# Editing a minibinder against a Cytophagales helix-turn-helix protein

The target was an HTH cro/C1-type domain-containing protein from Cytophagales, or possibly one domain of it. Its site spanned helices and loops, mixing arginines with aromatic and polar side chains.

Target sequence: MPNHKNKDTEVTTPEAEKHILRQLSEPVSRVFIAMRKEKGYTSYESFAFDVDFPRAQYWRVETGRHNLTLRTLARLLAIHDVPVVQFLRHVIAEHEAMYPPSKMAGRPSKE

Starting binder, 65 residues in three helices: MTPIEEFAAGLDVIDELEASDDPEEQRRLGRESNRRFDEAARAAGLESSSEMFKLLEEYEREQAQ

Co-folded model of the target and the binder:
């Protein structure tokens, strides 16, 4: 296997998958944290209790330890009564806050 | 069973829950997982499962080295 280490365009498949997974899971976690806090819950345990969601499963969701099935995601969105498109917009906003688009990059290293 | 083993069993229950396509089975497994985590926290002398999850987070960080 060639050990090609050209910067941002040559990430190996397993490392690319990890990077993409983190970019998917972390903003999603932040959206759920924000929605919980907007409902006035200061702890994830009290929220999970009130909506009858397993505490450990919800802890995984909020801490980025999740690989959500679409079924579990749908259940969480139904609990919050959030349209799918609105949820996706929230995820985009969190993603952009965490990984801001490079505006003044001296190098075209991402894109 | 040690508190760590009880946590592992509770996580296995969550894995089984996520594999199920039956809502009643999912609810049953969710309640079982909550019970196991409550028991594990009590056995470890902790006041809440939140403290137990923080310890698990630290343990996982140490094992990832």
């Amino acid at each position: 296997m060639p050990n090609h280490k050209n910067k941002d365009t040559e990430v190996t498949t397993p490392e690319a998958e990890k990077h993409i997974l983190r970019q998917l899971s972390e903003p999603v976690s932040r959206v759920f944290i924000a929605m919980r806090k907007e409902k006035g819950y200061t702890s994830y345990e009290s929220f999970a209790f009130d909506v009858d969601f397993p505490r450990a499963q919800y802890w995984r969701v909020e801490t980025g330890r999740h690989n959500l099935t679409l079924r579990t995601l749908a259940r969480l969105l139904a609990i919050h009564d959030v349209p799918v498109v609105q949820f996706l917009r929230h995820v985009i906003a969190e993603h952009e806050a965490m990984y801001p688009p490079s505006k003044m990059a001296g190098r075209p290293s991402k894109e | 069973m040690t508190p760590i083993e009880e946590f592992a069993a509770g996580l296995d229950v969550i894995d089984e829950l996520e594999a199920s396509d039956d809502p009643e089975e999912q609810r049953r497994l969710g309640r079982e997982s909550n019970r196991r985590f409550d028991e594990a926290a009590r056995a470890a002398g902790l006041e809440s499962s939140s403290e137990m999850f923080k310890l698990l987070e630290e343990y996982e960080r140490e094992q990832a080295q």

Binder helix 1 lay against target Gln57 and Arg60, helix 2 against target Arg55 and Ala56, and helix 3 against target Tyr44, Glu45, Trp59 and Arg65. All structures and outcomes here were computed, and none was confirmed by experiment. Each step edited the best design so far, called the current lead.

## 1. D38S and E57N

Binder Asp38 formed a salt bridge with target Arg55, while binder Glu57 hydrogen-bonded to target Trp59 and leaned on Arg65. The D38S/E57N variant was predicted to perform worse than the current lead and was dropped. It could not be placed reliably. Removing acids beside arginines probably cost electrostatic attraction.

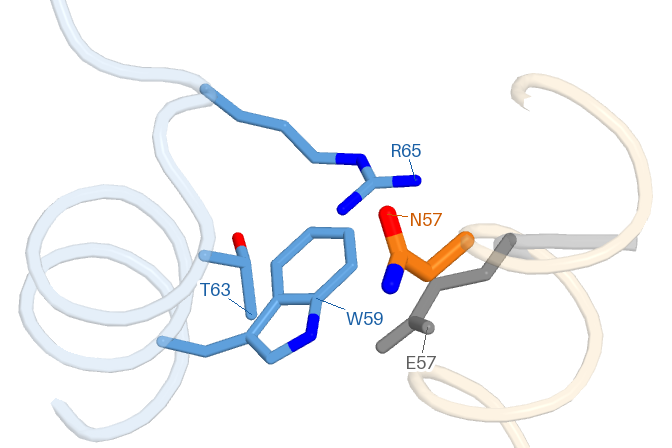
E57N, overlaid on the earlier pose, with the old side chain gray, the new one orange, and target Trp59, Thr63 and Arg65 blue. These views use one predicted model apiece and draw its polar contacts as dashes; some don't hold up in repeat predictions, and the text doesn't count them.

## 2. D15E and L17H

Binder Asp15 paired with target Arg60, and binder Leu17 grazed target Pro54 and Gln57. D15E and L17H made a looser binder in the prediction and were discarded. The pose was uncertain, but the longer acid may have fitted poorly, or histidine may have been too polar beside the proline.

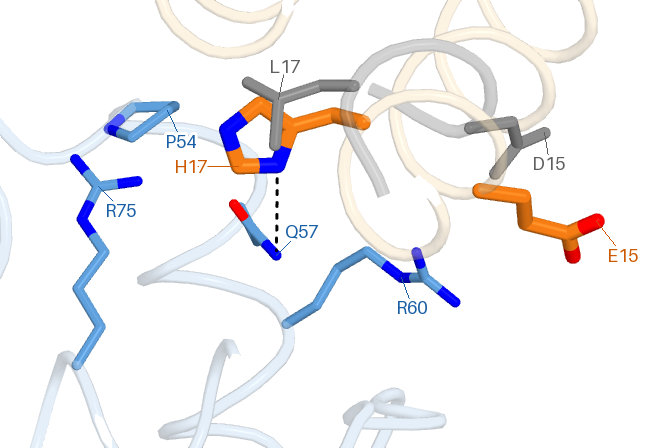
L17H and D15E near target Pro54, Gln57, Arg60 and Arg75.

## 3. S20K and S49W

Binder Ser20, in a loop, brushed target Arg71, and binder Ser49 hydrogen-bonded to target Glu45. S20K and S49W left the modelled grip about as it was, so the current lead stayed. The lysine found no lasting partner. The tryptophan lay against target Glu45 and Arg55 and bonded to the former through its backbone. Binder Asn34 lost its backbone bond to target Arg55, perhaps offsetting the added packing.

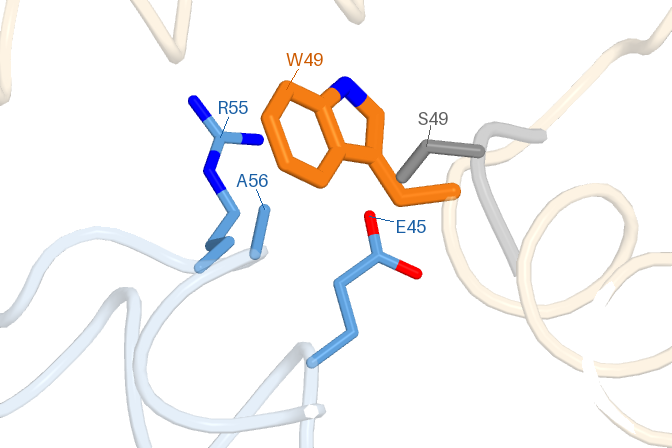
S49W beside target Glu45, Arg55 and Ala56.

## 4. I14M and N34H

Binder Ile14 rested on target Gln57, and binder Asn34 formed a hydrogen-bond network with target Arg55. Incorporating I14M and N34H reduced predicted affinity, and neither was kept. No dependable pose emerged. Possibly the histidine ring could not reproduce the compact amide's bonding geometry.

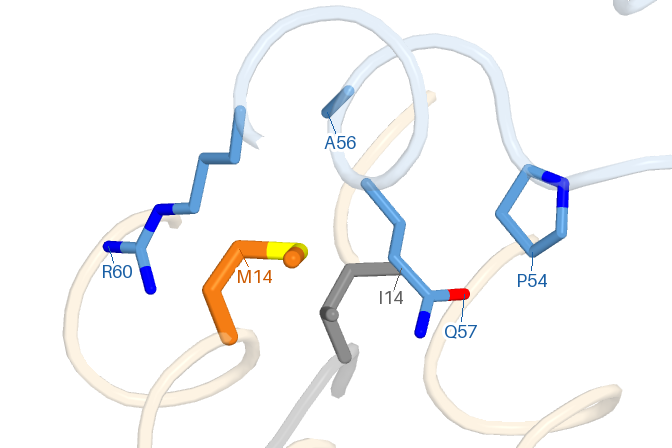
I14M near target Pro54, Ala56, Gln57 and Arg60.

## 5. F7L and N34D

Binder Phe7 had no persistent target contact, whereas binder Asn34 hydrogen-bonded to target Arg55. Given F7L and N34D, the design was expected to bind better, and it became the current lead. Binder Asp34 retained the backbone-mediated bonds and packing with that arginine and added a salt bridge. Aspartate offers nearly asparagine's shape with a complementary charge, a plausible explanation, although F7L may also have contributed.

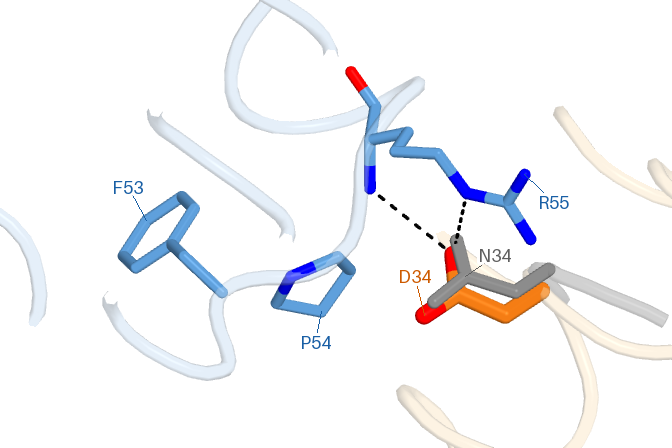
N34D beside target Phe53, Pro54 and Arg55.

## 6. E18D and D21E

Binder Glu18 hydrogen-bonded to target Gln57, and binder Asp21 just reached target Arg71. With E18D and D21E, the computed hold loosened, and the current lead stood. The new contacts were uncertain. Both edits preserved charge, which suggested that side-chain length or local conformation mattered.

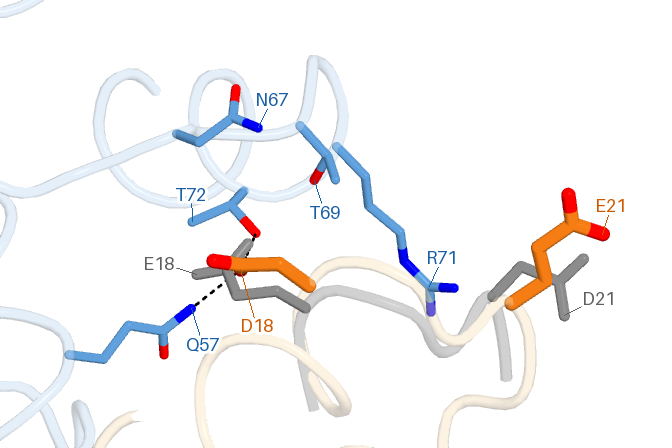
E18D and D21E near target Gln57, Thr69, Arg71 and Thr72.

## 7. D21E and G30A

Binder Asp21 lightly touched target Arg71, as binder Gly30 did target Pro54. The D21E/G30A variant was predicted to perform worse and was set aside. The glutamate still only brushed the arginine, while the alanine's methyl group settled against the proline. These contacts did not explain the decline.

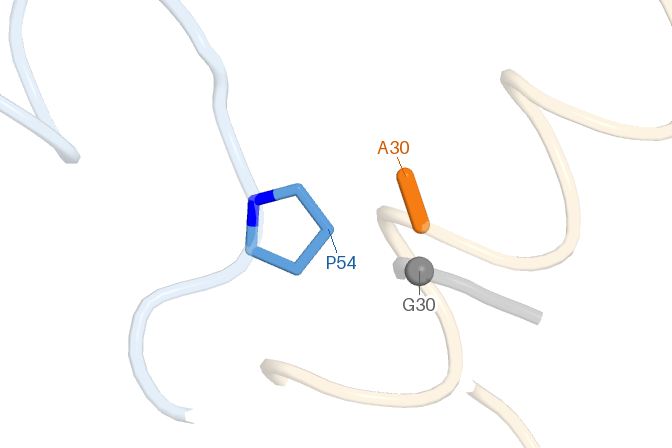
G30A beside target Pro54.

## 8. S33D and E60D

Binder Ser33 skimmed target Pro54, while binder Glu60 lay against target Trp59 and formed a salt bridge with Arg65. S33D and E60D gave a looser predicted binder and were rejected. No trustworthy pose resulted. The shortened acid may have lacked reach, or a charge may have been unwelcome beside the nonpolar proline.

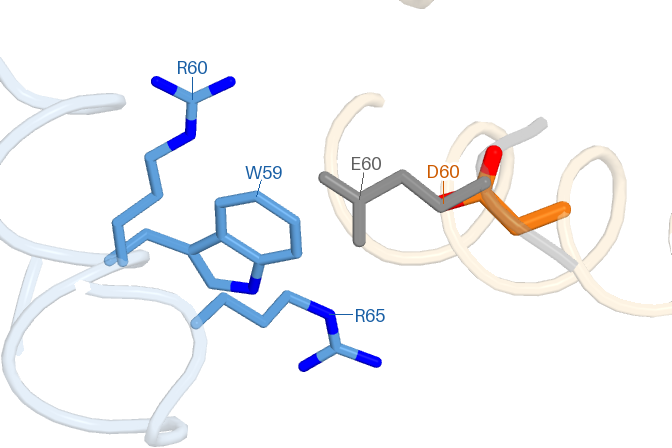
E60D, overlaid on the earlier pose, near target Trp59, Arg60 and Arg65.

## 9. D15S and Q26D

Binder Asp15 formed a salt bridge with target Arg60, and binder Gln26 grazed target Arg71 and Arg75. D15S and Q26D loosened the modelled grip and were not retained. The placement was unreliable. Serine cannot form a salt bridge, and the new acid perhaps offered too little in return.

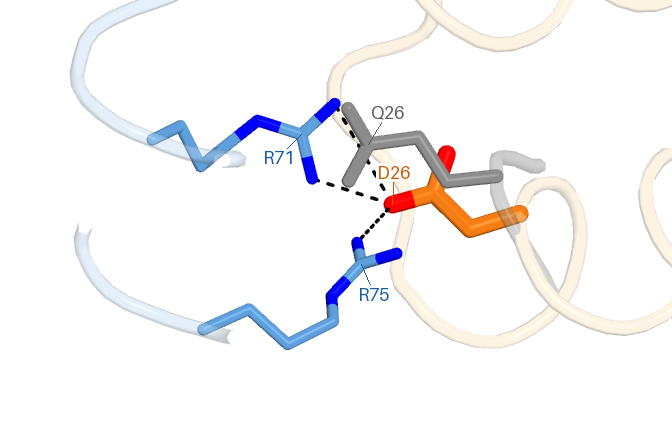
Q26D near target Arg71 and Arg75.

## 10. I14F and L56M

Binder Ile14 sat against target Gln57, and binder Leu56 against target Trp59. Incorporating I14F and L56M sharply reduced predicted affinity, so both were dropped. There was no clear pose to inspect. Together with step 4, this suggested that binder position 14 suited a compact, branched side chain, though neither step changed it alone.

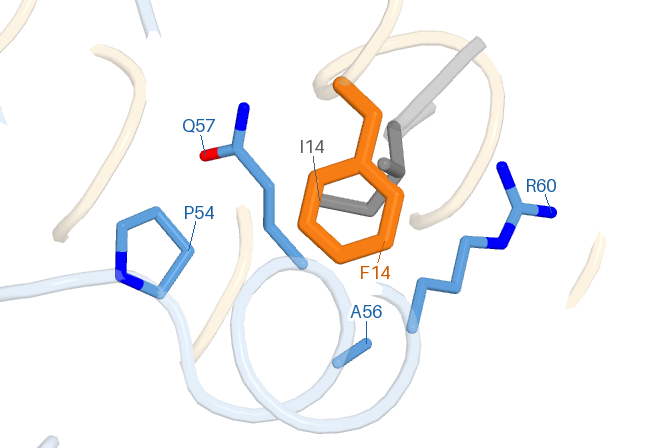
I14F near target Pro54, Ala56, Gln57 and Arg60.

## 11. L17Y and E60L

Binder Leu17 brushed target Pro54 and Gln57, while binder Glu60 touched target Trp59 and paired with Arg65. Given L17Y and E60L, the design was expected to bind far worse and was discarded. Its pose was unresolved. Leucine removed the charge needed for the salt bridge, and tyrosine may have crowded helix 1 against the target.

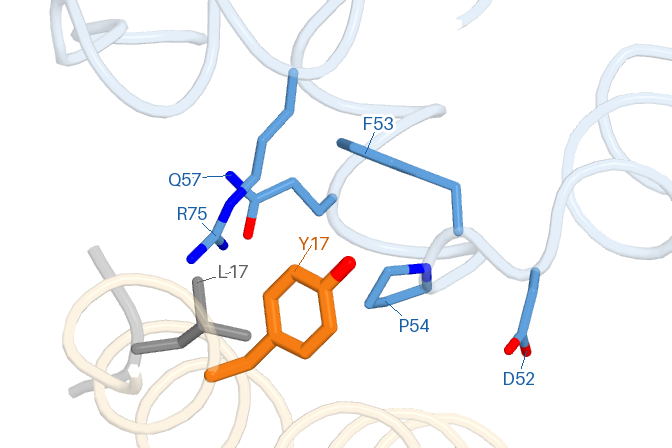
L17Y near target Phe53, Pro54, Gln57 and Arg75.

## 12. L11E and S49H

Binder Leu11 rested on target Arg60, and binder Ser49 hydrogen-bonded to target Glu45. With L11E and S49H, the computed hold loosened, leaving the current lead in place. The histidine packed and bonded with target Glu45 and Arg55, but the glutamate only grazed target Trp59 and Arg60. Binder Asp34 lost a backbone bond to target Arg55, while contacts grew at target Pro54 and Ala56. Losing leucine's nonpolar packing may have outweighed the gains.

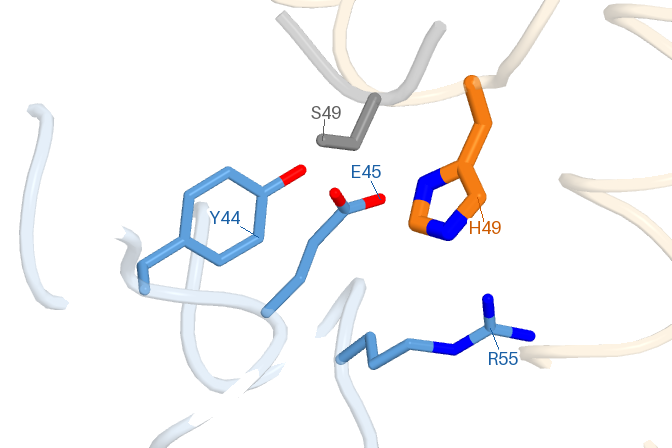
S49H near target Tyr44, Glu45 and Arg55, with the old binder overlaid on the new pose.

## 13. P23M and S49R

Binder Pro23 had no lasting target contact, and binder Ser49 bonded to target Glu45. The P23M/S49R variant was predicted to perform worse and was dropped. It could not be positioned with confidence. Target Arg55 may have repelled the new arginine, or losing proline may have unsettled the start of helix 2.

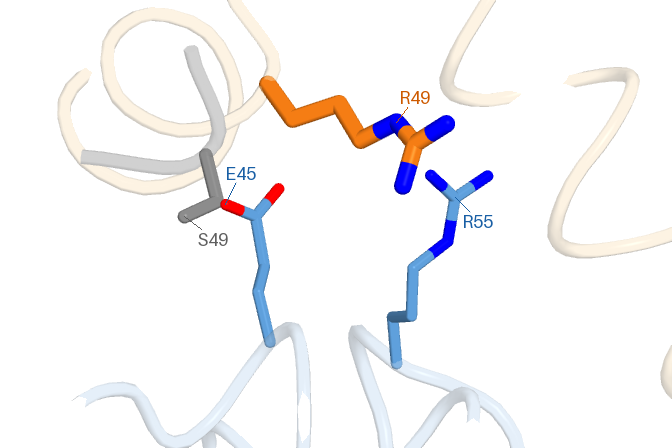
S49R beside target Glu45 and Arg55.

## 14. Q26R and F53Y

Binder Gln26 grazed target Arg71 and Arg75, while binder Phe53 nestled among target Tyr44, Arg55, Ala56 and Trp59. Q26R and F53Y made a tighter predicted binder, which became the current lead.

The pose shifted, and binder Tyr53 lay against target Thr63 and Arg65, hydrogen-bonding to the latter. Helix 1 gained contacts with target Ala56, Gln57 and Thr69, although binder Asp34 lost a backbone bond and binder Glu57 stopped packing against target Trp59. Binder Arg26 sat near the like-charged target Arg75. The new seating may have outweighed that repulsion, but neither edit was isolated.

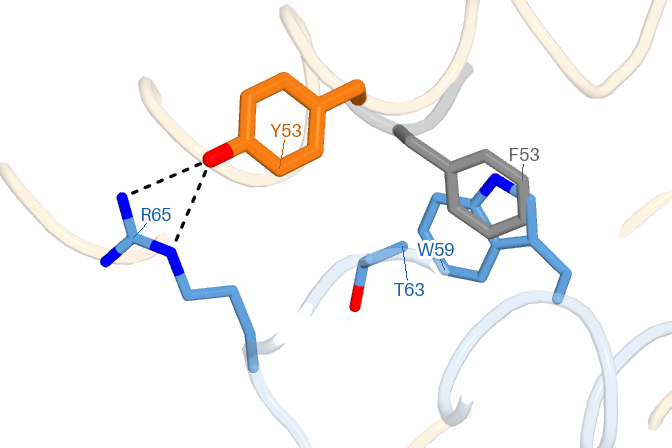
F53Y near target Trp59, Thr63 and Arg65, with the old binder overlaid on the new pose.

## 15. E18D and S33A

Binder Glu18 now hydrogen-bonded to target Gln57, Thr69 and Thr72, and binder Ser33 skimmed target Ala56. E18D and S33A loosened the modelled grip, and the variant was set aside. The aspartate kept those bonding partners and packed against target Leu68, while the alanine remained peripheral. Binder Asp34 lost its salt bridge with target Arg55, but the contacts gave no firm explanation.

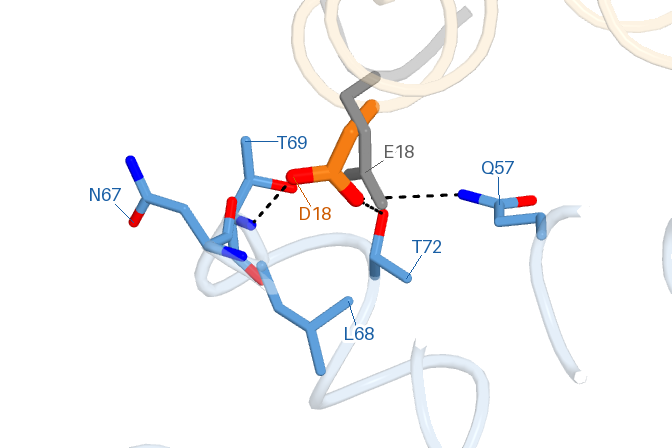
E18D near target Gln57, Leu68, Thr69 and Thr72.

## 16. G10L and E18D

Binder Gly10 had no persistent target contact, and binder Glu18 bonded to target Gln57, Thr69 and Thr72. Incorporating G10L and E18D greatly boosted predicted affinity, and this design became the current lead.

Binder Leu10 only brushed target Ala56 and Trp59. Binder Asp18 hydrogen-bonded to target Gln57, His66 and Thr72, and through its backbone to Thr69. Binder Leu17 and Asp21 gained packing against target Pro54 and Arg71, respectively, while binder Asp15 and Asp34 lost their salt bridges.

Step 15 had made E18D in the same background, so the accompanying edit mattered. Leucine favors helices more than glycine does, and it may have steadied helix 1 where the aspartate could reach target His66.

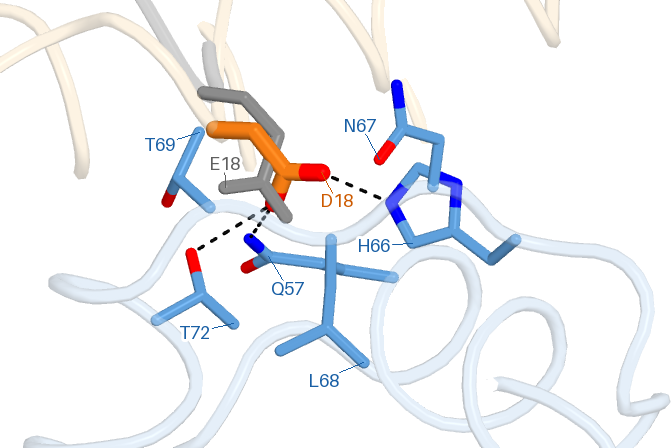
E18D near target Gln57, His66, Thr69 and Thr72.

## 17. L46F and A64S

Neither binder Leu46, in a loop, nor binder Ala64, near the end of helix 3, consistently touched the target. Given L46F and A64S, the design was expected to bind about as well, and the current lead stayed. Both replacements remained outside the interface, which probably explained the result.

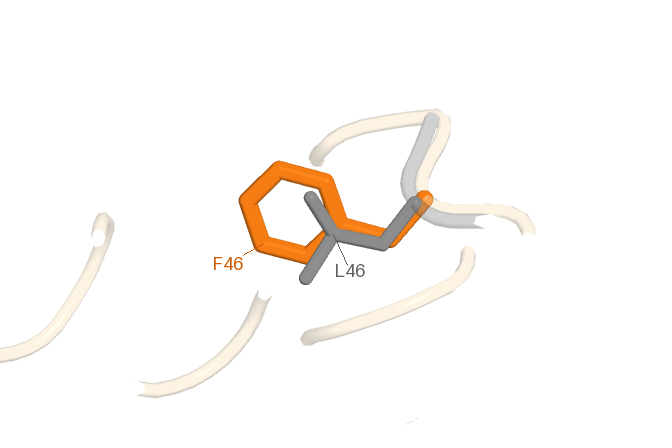
L46F, with no target residue close enough to draw.

## 18. A19D and E57D

Binder Ala19 grazed target Thr69, and binder Glu57 now only brushed target Arg65. With A19D and E57D, the computed hold loosened greatly, and both were rejected. Binder Asp19 and Asp57 formed salt bridges with target Arg75 and Arg65, respectively, but in a different pose. Those pairings may have come at the expense of the overall fit.

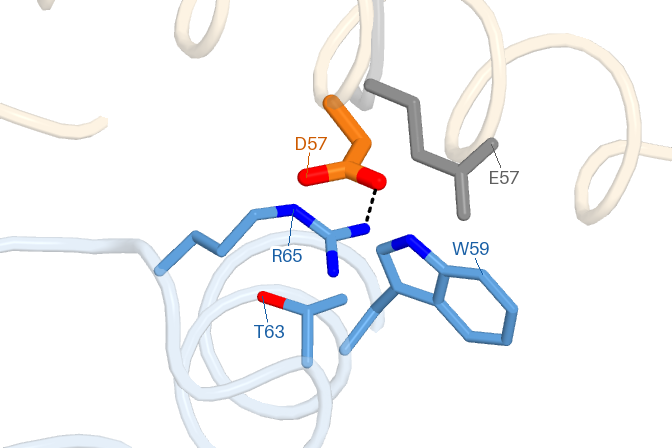
E57D near target Trp59, Thr63 and Arg65, with the old binder overlaid on the new pose.

## 19. D18Y and Y53Q

Binder Asp18 bonded to target Gln57, His66, Thr69 and Thr72, while binder Tyr53 by now only skimmed target Trp59. The D18Y/Y53Q variant was predicted to perform far worse and was discarded. Binder Tyr18 packed against target Gln57, Leu68 and Thr72 but retained only the backbone bond to Thr69. Binder Gln53 bonded to the backbone of target Thr63. Losing the aspartate's hydrogen bonds was a likely cost, though the edits were not separated.

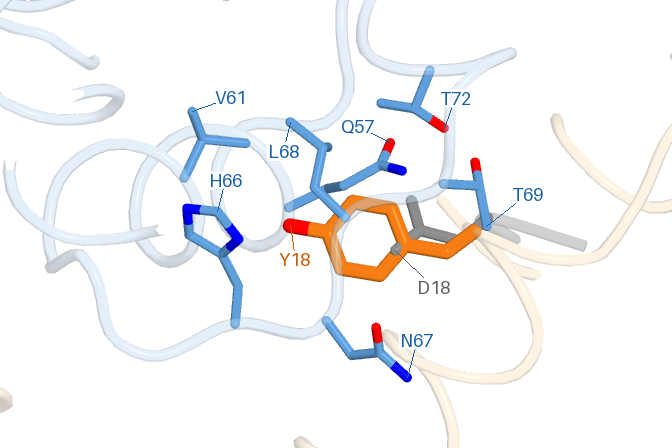
D18Y near target Gln57, His66, Leu68, Thr69 and Thr72.

## What the predictions favored

The best design came from step 16. It carried F7L, G10L, E18D, Q26R, N34D and F53Y, had a confidently modelled interface, and was predicted to bind far better than the start.

Final sequence: MTPIEELAALLDVIDELDASDDPEERRRLGRESDRRFDEAARAAGLESSSEMYKLLEEYEREQAQ

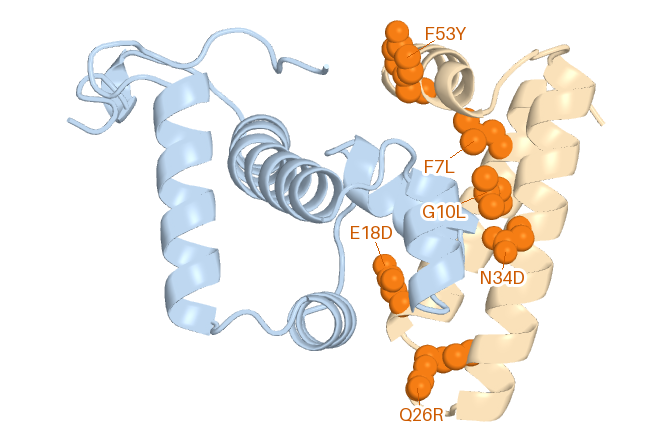
The final complex, with the target pale blue, the binder pale orange and the changed side chains as orange spheres.

The predictions favored precisely placed acids. Binder Asp18, accompanied by Leu10, bonded to target Gln57, His66, Thr69 and Thr72. Binder Asp34 and Asp38 held target Arg55, and the longer binder Glu60 reached target Arg65. A small polar side chain, binder Ser49, sufficed for target Glu45.

Between these anchors, the favored surface was nonpolar. Binder Leu11, Ile14 and Leu17 covered target Pro54, Ala56, Gln57 and Arg60, while binder Phe37, Met52 and Leu56 surrounded target Trp59. Binder Arg26 and Tyr53 were favored as a pair, possibly through their effect on the pose.

Because edits came in pairs, the warnings remained inferences. The predictions argued against aromatic rings at binder positions 14, 17 and 18, a charge at 11, removing the acid at 38, and shortening or removing it at 60. They also gave little support to adding an acid merely because a target arginine was nearby, especially when the new salt bridge came with a different pose.